# Shaping an antibody against a glutaredoxin-like domain

The starting design is an antibody Fv whose heavy and light chains sit across the strands of its target, with the light chain also reaching a neighbouring helix. The target is a glutaredoxin-like domain (DUF836) from Corynebacterium kutscheri. However plausible, all structures and binding effects here are computed, not measured.

Target: MQHIVELMVRETCGSCKRIAEQIRPVIKQYNAIFIIRDVDLDPALSSEFGDRVPVIVVDGEEFACWEVDNNELAQALL

Starting design: VH: EVQLVQSGPELKKPGASVKVSCKASGYSFTGDIMNWVRQAPGQGLEWMGWIIVLTDDPTYADDFKGRFVFSLDTSVSTAYLQISSLKAEDTAVYYCERISNETNWGQGTLVTVSS VL: DIQVTQSPSSLSASVGDRVTITCITSTDFLNELNWYQQKPGKVPKLLISGNDSLEPGVPSRFSGSGSGTDFTLTISSLQPEDVATYYCLQMVILPLTFGQGTKVEIK

Computed backbone of the complex, before any changes:
């Protein structure tokens, strides 16, 4: 199954780039689709995620926020 | 063999609506993202938006928020683009494109809007 | 929105020439670019994914490179069948953005 990983970010988020760089190798290893979404470009995203970026969403379900364990992410991409 | 087969060309008057279909075969439809791309005559490619099939979650580029609606019928592995209140400037070829580890394009659907 | 500036808008070269097409993005945030070829009257075709990954069946004279904000598609030895318009597509942050295209012709 092709998994989809979304990372919710905003421009003012200091840790969002670090988290994106941290998870990208795992996403690539498991051939998942990686999507980065700026929550400030969509009112629904800003309302749901804006206070909690970075947020990792796997196949439409929130997986983690602020920090992520790459081993746990890898398990979700099996 | 993966295929995206789009509905045939449409000739419409301003103010009408059109629904372009994109039928997928040869892969699991629910695991992918479907792009919609517009190309007006003699112009470049324009990303209209996409729909995440698994979650039925469309995202539209700014110029396509409003009159353009992406939808799905997963029972027949088909994505749809509906355009309402057609304008002459909507005249274009509309492509569906599967985004996956393999990418595939539909053959395009010419929509002509003319008085 | 991420801006993508593709250059040149058109070029004319001889068979055997090295051709270089450039896309510059407005952000360096984990950029990934796809490159597409559209021959006259045909649907677009993916050539390069993920900046530099050559798609199956694409001739090895095509290559992609770049990082940060500057990305390049190279045709090492232009062939008559390479007459087409080439587009980059940035894949980093929604909404996605095509470059405006580069029309390649044989002189």
């Amino acid at each position: 199954m092709q998994h989809i990983v979304e990372l919710m970010v905003r421009e003012t988020c200091g840790s969002c780039k670090r988290i994106a760089e941290q998870i990208r190798p795992v996403i690539k290893q498991y051939n998942a689709i990686f999507i980065i979404r700026d929550v400030d470009l969509d009112p629904a995203l800003s309302s749901e995620f804006g206070d909690r970026v970075p947020v990792i969403v796997v196949d439409g379900e929130e997986f983690a926020c602020w920090e992520v364990d790459n081993n746990e992410l890898a398990q979700a991409l099996l | 063999e993966v295929q995206l087969v789009q509905s045939g060309p449409e000739l419409k008057k301003p103010g009408a609506s059109v629904k372009v279909s994109c039928k997928a075969s040869g892969y699991s439809f629910t695991g992918d993202i479907m792009n919609w791309v517009r190309q007006a005559p003699g112009q470049g490619l324009e990303w209209m938006g996409w729909i995440i099939v698994l979650t039925d979650d469309p995202t539209y580029a700014d110029d396509f928020k409003g009159r353009f609606v992406f939808s799905l019928d997963t029972s027949v592995s088909t994505a749809y683009l509906q355009i309402s209140s057609l304008k002459a400037e909507d005249t274009a070829v509309y492509y569906c494109e599967r985004i996956s580890n393999e990418t595939n394009w539909g053959q395009g659907t010419l929509v002509t809007v003319s008085s | 929105d991420i801006q993508v500036t593709q250059s040149p808008s058109s070029l004319s070269a001889s068979v055997g020439d090295r051709v270089t097409i450039t896309c510059i993005t407005s952000t360096d945030f984990l950029n990934e670019l796809n490159w597409y070829q559209q021959k006259p009257g045909k649907v677009p075709k993916l050539l390069i994914s993920g900046n530099d990954s050559l798609e199956p069946g694409v001739p090895s004279r095509f290559s992609g490179s770049g990082s940060g904000t500057d990305f390049t598609l190279t045709i090492s030895s232009l062939q008559p069948e390479d007459v087409a318009t080439y587009y980059c597509l940035q894949m980093v942050i929604l909404p996605l953005t095509f470059g405006q295209g580069t029309k390649v012709e044989i002189k």

Residues are numbered sequentially along each chain, without an antibody numbering scheme. Heavy Ile33 lies against target Ile4, Ile33 and Ile35, while heavy Asp57 and Thr59 engage target Arg37. Light Leu94 forms a backbone hydrogen bond with target Ile36, and light Phe29, Leu30 and Glu32 meet the helix. Each variant is compared with the parent sequence, meaning the best design so far.

## 1. What does heavy Thr55 to Asn do?

Predicted affinity stays about the same, and the mutation is dropped. Threonine only grazes target Asp59 and Gly60, and asparagine grazes Gly60 alone, so this polar exchange seems too peripheral to matter.

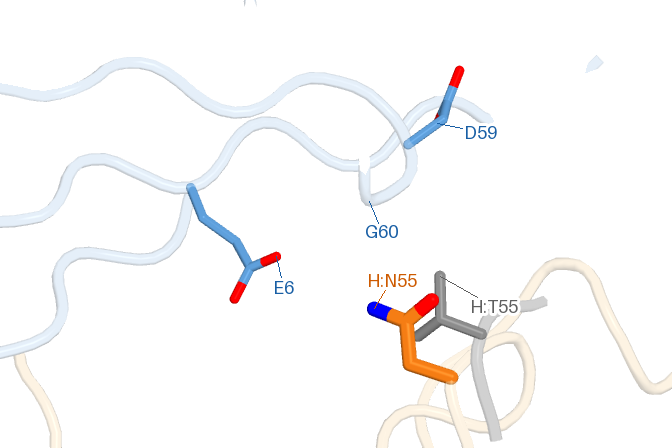
Heavy Thr55 to Asn, with the old side chain gray, the new one orange, and target Glu6, Asp59 and Gly60 blue. The close-ups each come from a single predicted structure, whose polar contacts are dashed; the text follows the consensus of the predictions, so the two can differ.

## 2. How does heavy Gly31 to Lys fare?

Computed binding holds level, so glycine stays. Where glycine brushes target Gln2, lysine forms a salt bridge with target Asp59. An exposed charge pair may do little more than repay the cost of displacing water.

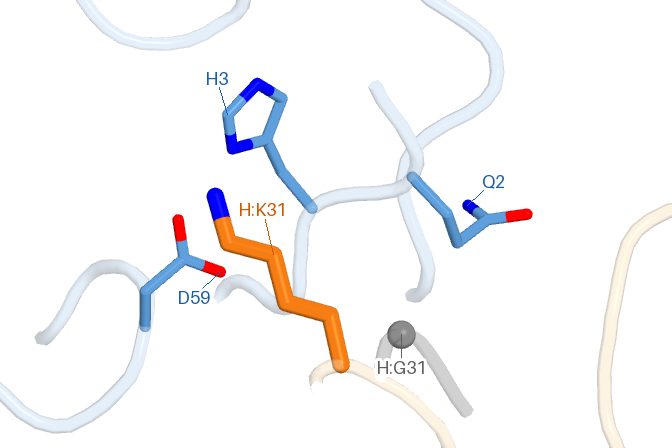
Heavy Gly31 to Lys, with target Gln2, His3 and Asp59.

## 3. What about heavy Asp32 to Trp, heavy Ile99 to Phe and light Phe29 to Trp?

There is no clear predicted change, and none is kept. The two new heavy-chain rings turn marginal contacts with target Gln2 and Ile33 into closer packing. Light Trp29 trades target Ala20 for Val9 and Cys16. Other contacts come and go, so the added bulk seems to rearrange the interface without improving it.

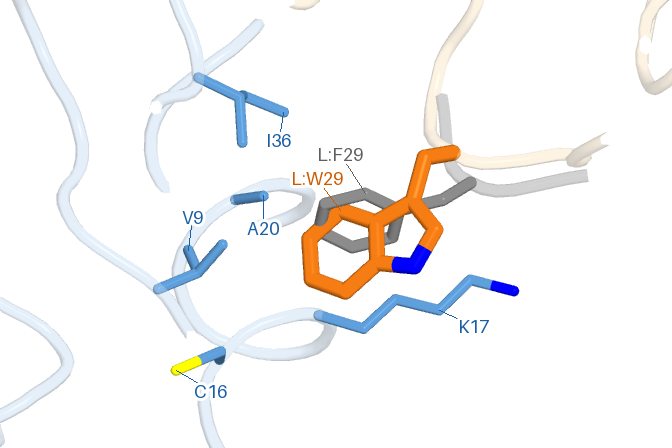
Light Phe29 to Trp, with target Val9, Cys16, Lys17, Ala20 and Ile36.

## 4. What follows from heavy Asn101 to Arg, light Phe29 to Met and light Glu32 to Thr?

Predicted affinity decreases sharply, and the parent sequence stands. In the parent, heavy Asn101 hydrogen-bonds to target Gln2, light Phe29 rests on target Lys17, Ala20 and Ile36, and light Glu32 pairs with target Arg24. The variant cannot be placed reliably on the target, so its contacts cannot show which mutation matters.

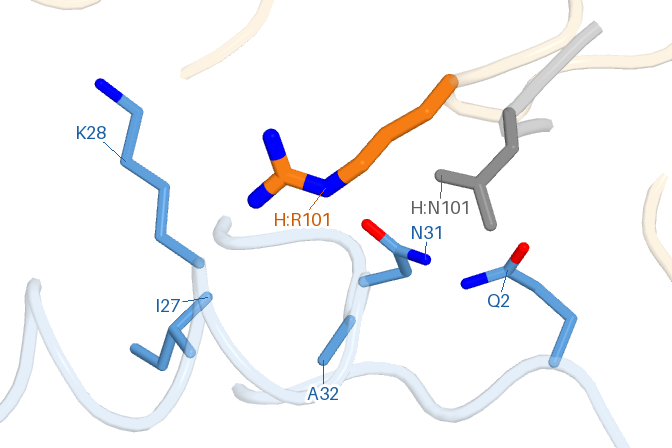
Heavy Asn101 to Arg, with target Gln2, Lys28 and Asn31.

## 5. How do light Asp28 to Arg and Ile93 to Pro compare with the parent?

Computed binding goes down, and both are discarded. Light Asp28 skims target Lys17, whereas arginine finds no lasting partner. Proline shifts light position 93 from target Ile36 to Asp38. Lost hydrophobic packing or a positive charge near the lysine could be responsible, despite new contacts with target Glu11.

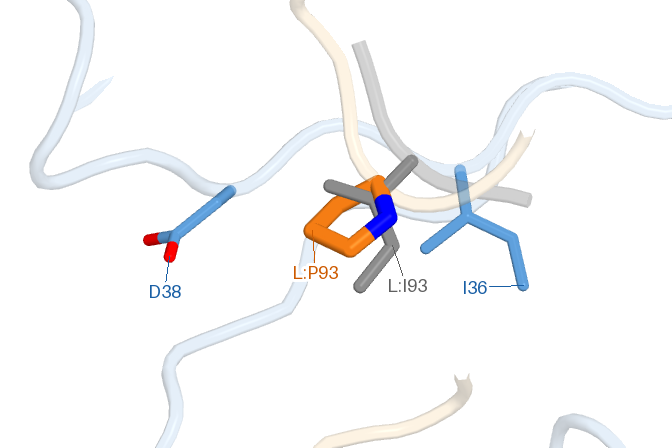
Light Ile93 to Pro, with target Ile36 and Asp38.

## 6. What happens with heavy Thr59 to Glu and light Pro95 to Phe?

The result is a large predicted loss, so neither is adopted. Threonine hydrogen-bonds to target Arg37 and proline just reaches target Leu41, but the variant has no dependable bound structure. Glutamate might seem suited to arginine, yet its length, or the loss of a loop-shaping proline, may spoil the fit.

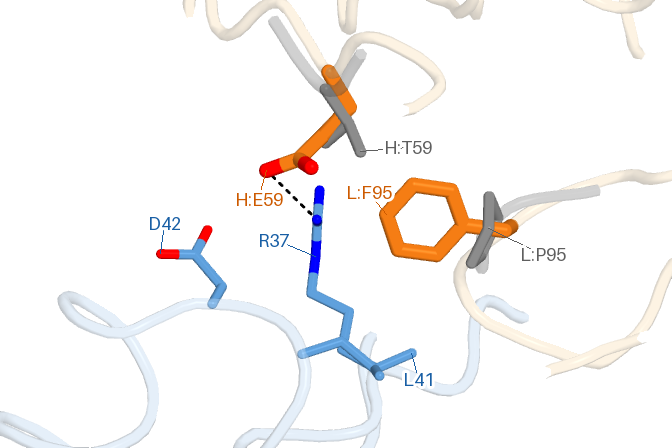
Heavy Thr59 to Glu and light Pro95 to Phe, with target Arg37, Leu41 and Asp42.

## 7. What is the effect of heavy Trp50 to Met?

Predicted affinity increases greatly, and this variant becomes the parent sequence. Both side chains lie against target Ile35. Elsewhere, light Leu30 and Val92 gain contact with target Phe34, while heavy Ser100 loses its hydrogen bond to target Gln2. The slimmer, flexible methionine may let the light chain settle closer to the strand.

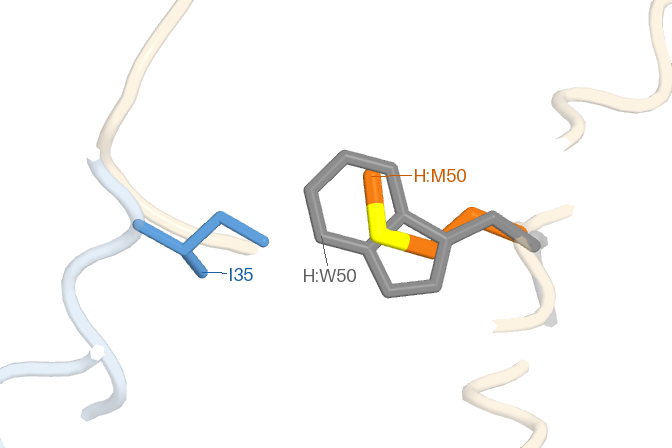
Heavy Trp50 to Met, with target Ile35.

## 8. What do light Leu30 to Phe and Val92 to Leu do together?

Computed binding goes up, and both enter the parent sequence. Light Phe30 keeps the contacts with target Ala20, Arg24, Phe34 and Ile36 and adds Glu21. Light Leu92, like valine, touches target Phe34 and Ile36 and bonds to the latter's backbone. Larger hydrophobic groups may fill the space between helix and strand better, though this variant cannot separate their contributions.

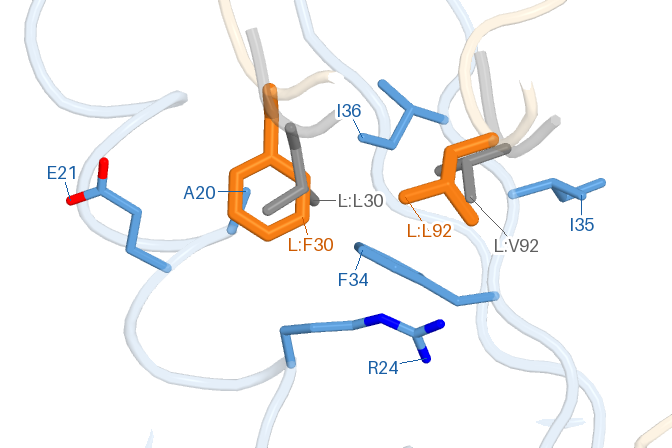
Light Leu30 to Phe and Val92 to Leu, with target Glu21, Arg24, Phe34 and Ile36.

## 9. How does heavy Asp32 to Ser turn out?

Predicted affinity is essentially unchanged, and aspartate remains. Either residue makes only glancing contact with target Ile4, suggesting that the charge here contributes little.

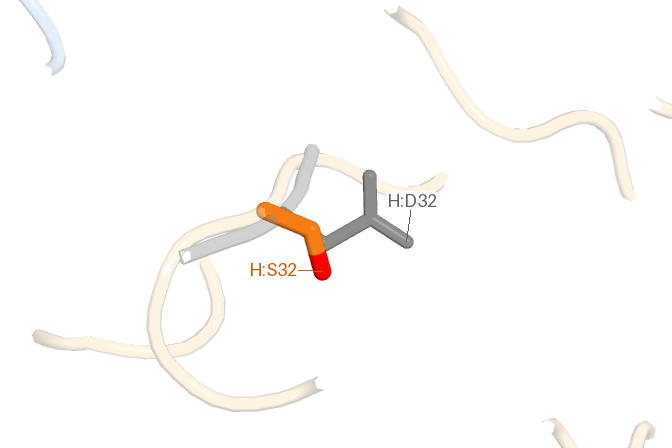
Heavy Asp32 to Ser, with no target residue close enough to be drawn.

## 10. What comes of light Leu92 to Val and Leu94 to Tyr?

Computed binding goes down steeply, and the variant is set aside. Valine loses leucine's packing on target Phe34 and Ile36, along with its backbone hydrogen bond. Tyrosine keeps its own backbone bond but lies on target Ile35 instead of Arg37. Its bulk may push the neighbouring part of the loop off the strand.

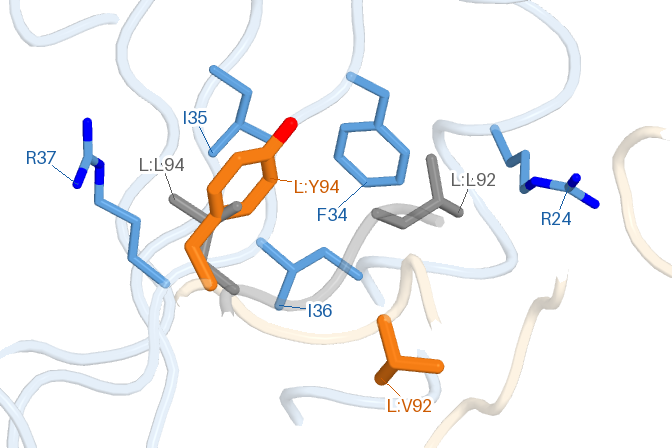
Light Leu92 to Val and Leu94 to Tyr, with target Phe34, Ile35, Ile36 and Arg37.

## 11. What does light Leu92 to Ser do?

It brings a predicted loss, so leucine stays. Serine preserves the backbone hydrogen bond with target Ile36 but gives up the packing against Phe34 and Ile36. As the only mutation, it suggests that hydrophobic contact here matters beyond backbone pairing.

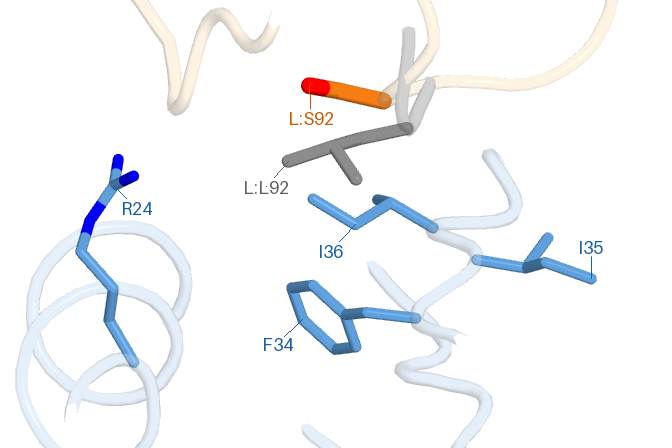
Light Leu92 to Ser, with target Arg24, Phe34 and Ile36.

## 12. How do light Leu92 to Val and Leu94 to Ala fare?

Predicted affinity decreases greatly, leaving the parent sequence in place. This time valine retains the contacts with target Phe34 and Ile36, and both backbone bonds survive. Alanine, however, no longer reaches target Arg37, and light Asp28 loses its bond to target Lys17. Shrinking both side chains probably leaves the strand less well covered.

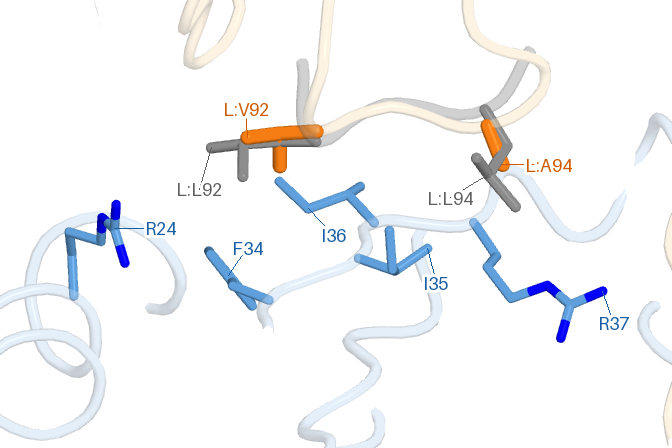
Light Leu92 to Val and Leu94 to Ala, with target Phe34, Ile36 and Arg37.

## 13. What happens with light Phe30 to Glu?

Computed binding hardly moves, and phenylalanine is retained. Of the ring's broad packing, glutamate keeps only the contact with target Glu21, while adding a backbone hydrogen bond to target Arg24. That bond and adjustments elsewhere, such as light Phe29 reaching target Ala20, may compensate.

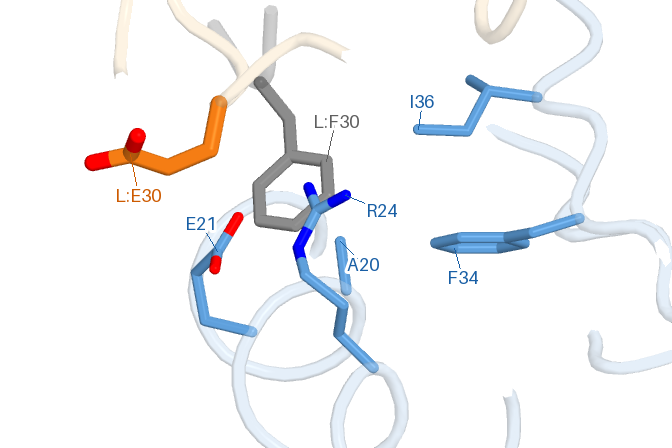
Light Phe30 to Glu, with target Ala20, Glu21, Arg24, Phe34 and Ile36.

## 14. What about heavy Leu54 to Tyr, light Glu32 to Ala and light Ile93 to Leu?

A large predicted loss follows, and all three are dropped. Heavy position 54 still touches target Asp59, and light position 93 still touches target Ile36. Alanine forfeits glutamate's salt bridges to target Arg24 and Lys28, a likely cause, although the mutation is not tested alone.

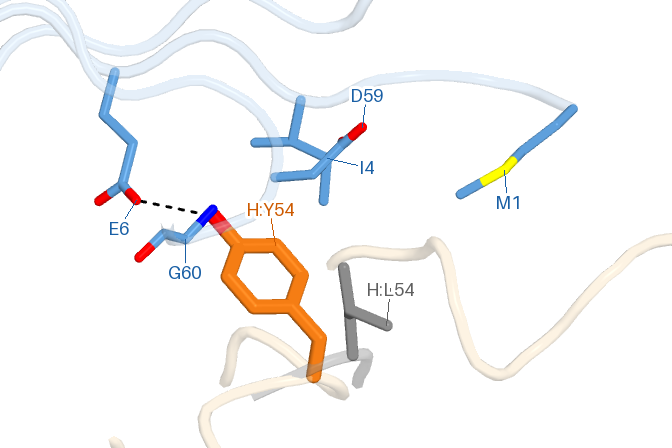
Heavy Leu54 to Tyr, with target Ile4, Glu6, Asp59 and Gly60.

## 15. What comes of heavy Gly31 to Asn, heavy Asn101 to Pro and light Asn51 to Asp?

They give a predicted gain and pass into the parent sequence. Heavy Asn31 rests against target Met1 and Gln2, where glycine offers only faint contact. Heavy Pro101 keeps the contact with target Asn31 and adds Gln2. Light position 51 has no stable partner either way. Better coverage of the target's N terminus may explain the gain, but no single mutation can be credited.

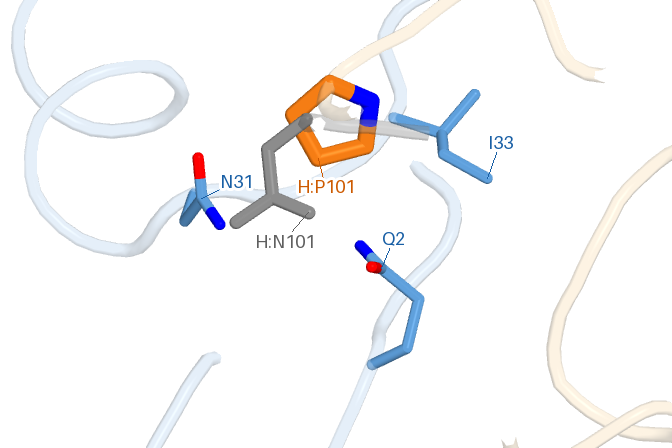
Heavy Asn101 to Pro, with target Gln2, Asn31 and Ile33.

## 16. What is the effect of light Ile93 to Tyr?

Predicted affinity remains about level, so isoleucine stays. Tyrosine keeps the contact with target Ile36 and extends to Val9 and Asp38. The contacts do not explain why this wider reach brings no benefit.

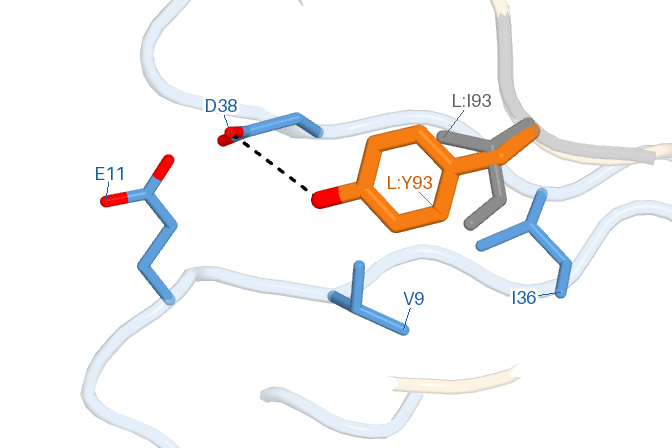
Light Ile93 to Tyr, with target Val9, Glu11, Ile36 and Asp38.

## Which design comes out best?

Variant 15 does, with a large predicted gain over the start. It carries heavy Gly31 to Asn, Trp50 to Met and Asn101 to Pro, plus light Leu30 to Phe, Asn51 to Asp and Val92 to Leu. Its interface is modelled with confidence.

Final design: VH: EVQLVQSGPELKKPGASVKVSCKASGYSFTNDIMNWVRQAPGQGLEWMGMIIVLTDDPTYADDFKGRFVFSLDTSVSTAYLQISSLKAEDTAVYYCERISPETNWGQGTLVTVSS VL: DIQVTQSPSSLSASVGDRVTITCITSTDFFNELNWYQQKPGKVPKLLISGDDSLEPGVPSRFSGSGSGTDFTLTISSLQPEDVATYYCLQMLILPLTFGQGTKVEIK

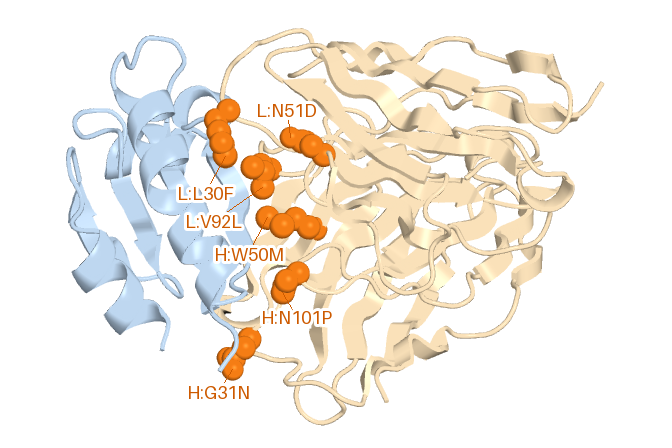
The final complex, with the target pale blue, the binder pale orange and side chains that differ from the start as orange spheres.

## What does this target want from a binder?

The predictions favor close hydrophobic coverage of the target strand from Phe34 to Arg37. That means leucines at light 92 and 94, both backbone-bonded to target Ile36, and methionine rather than tryptophan at heavy 50. Heavy Ile33 and light Phe29 and Ile93 extend this surface.

Around it, they favor keeping complementary polar groups: light Glu32 facing target Arg24 and Lys28, and heavy Asp57 and Thr59 facing target Arg37, though none is tested alone. Heavy Asn31 and Pro101, favored as part of a set, cover the target's N terminus. Light 30 accepts phenylalanine or glutamate, and light 93 accepts tyrosine.

The predictions argue against a small polar residue at light 92 and against shrinking it while replacing light Leu94. Combinations that remove light Glu32, put proline at light 93, or replace heavy Thr59 and light Pro95 are also disfavored. An extra ring or salt bridge does not by itself ensure a predicted gain.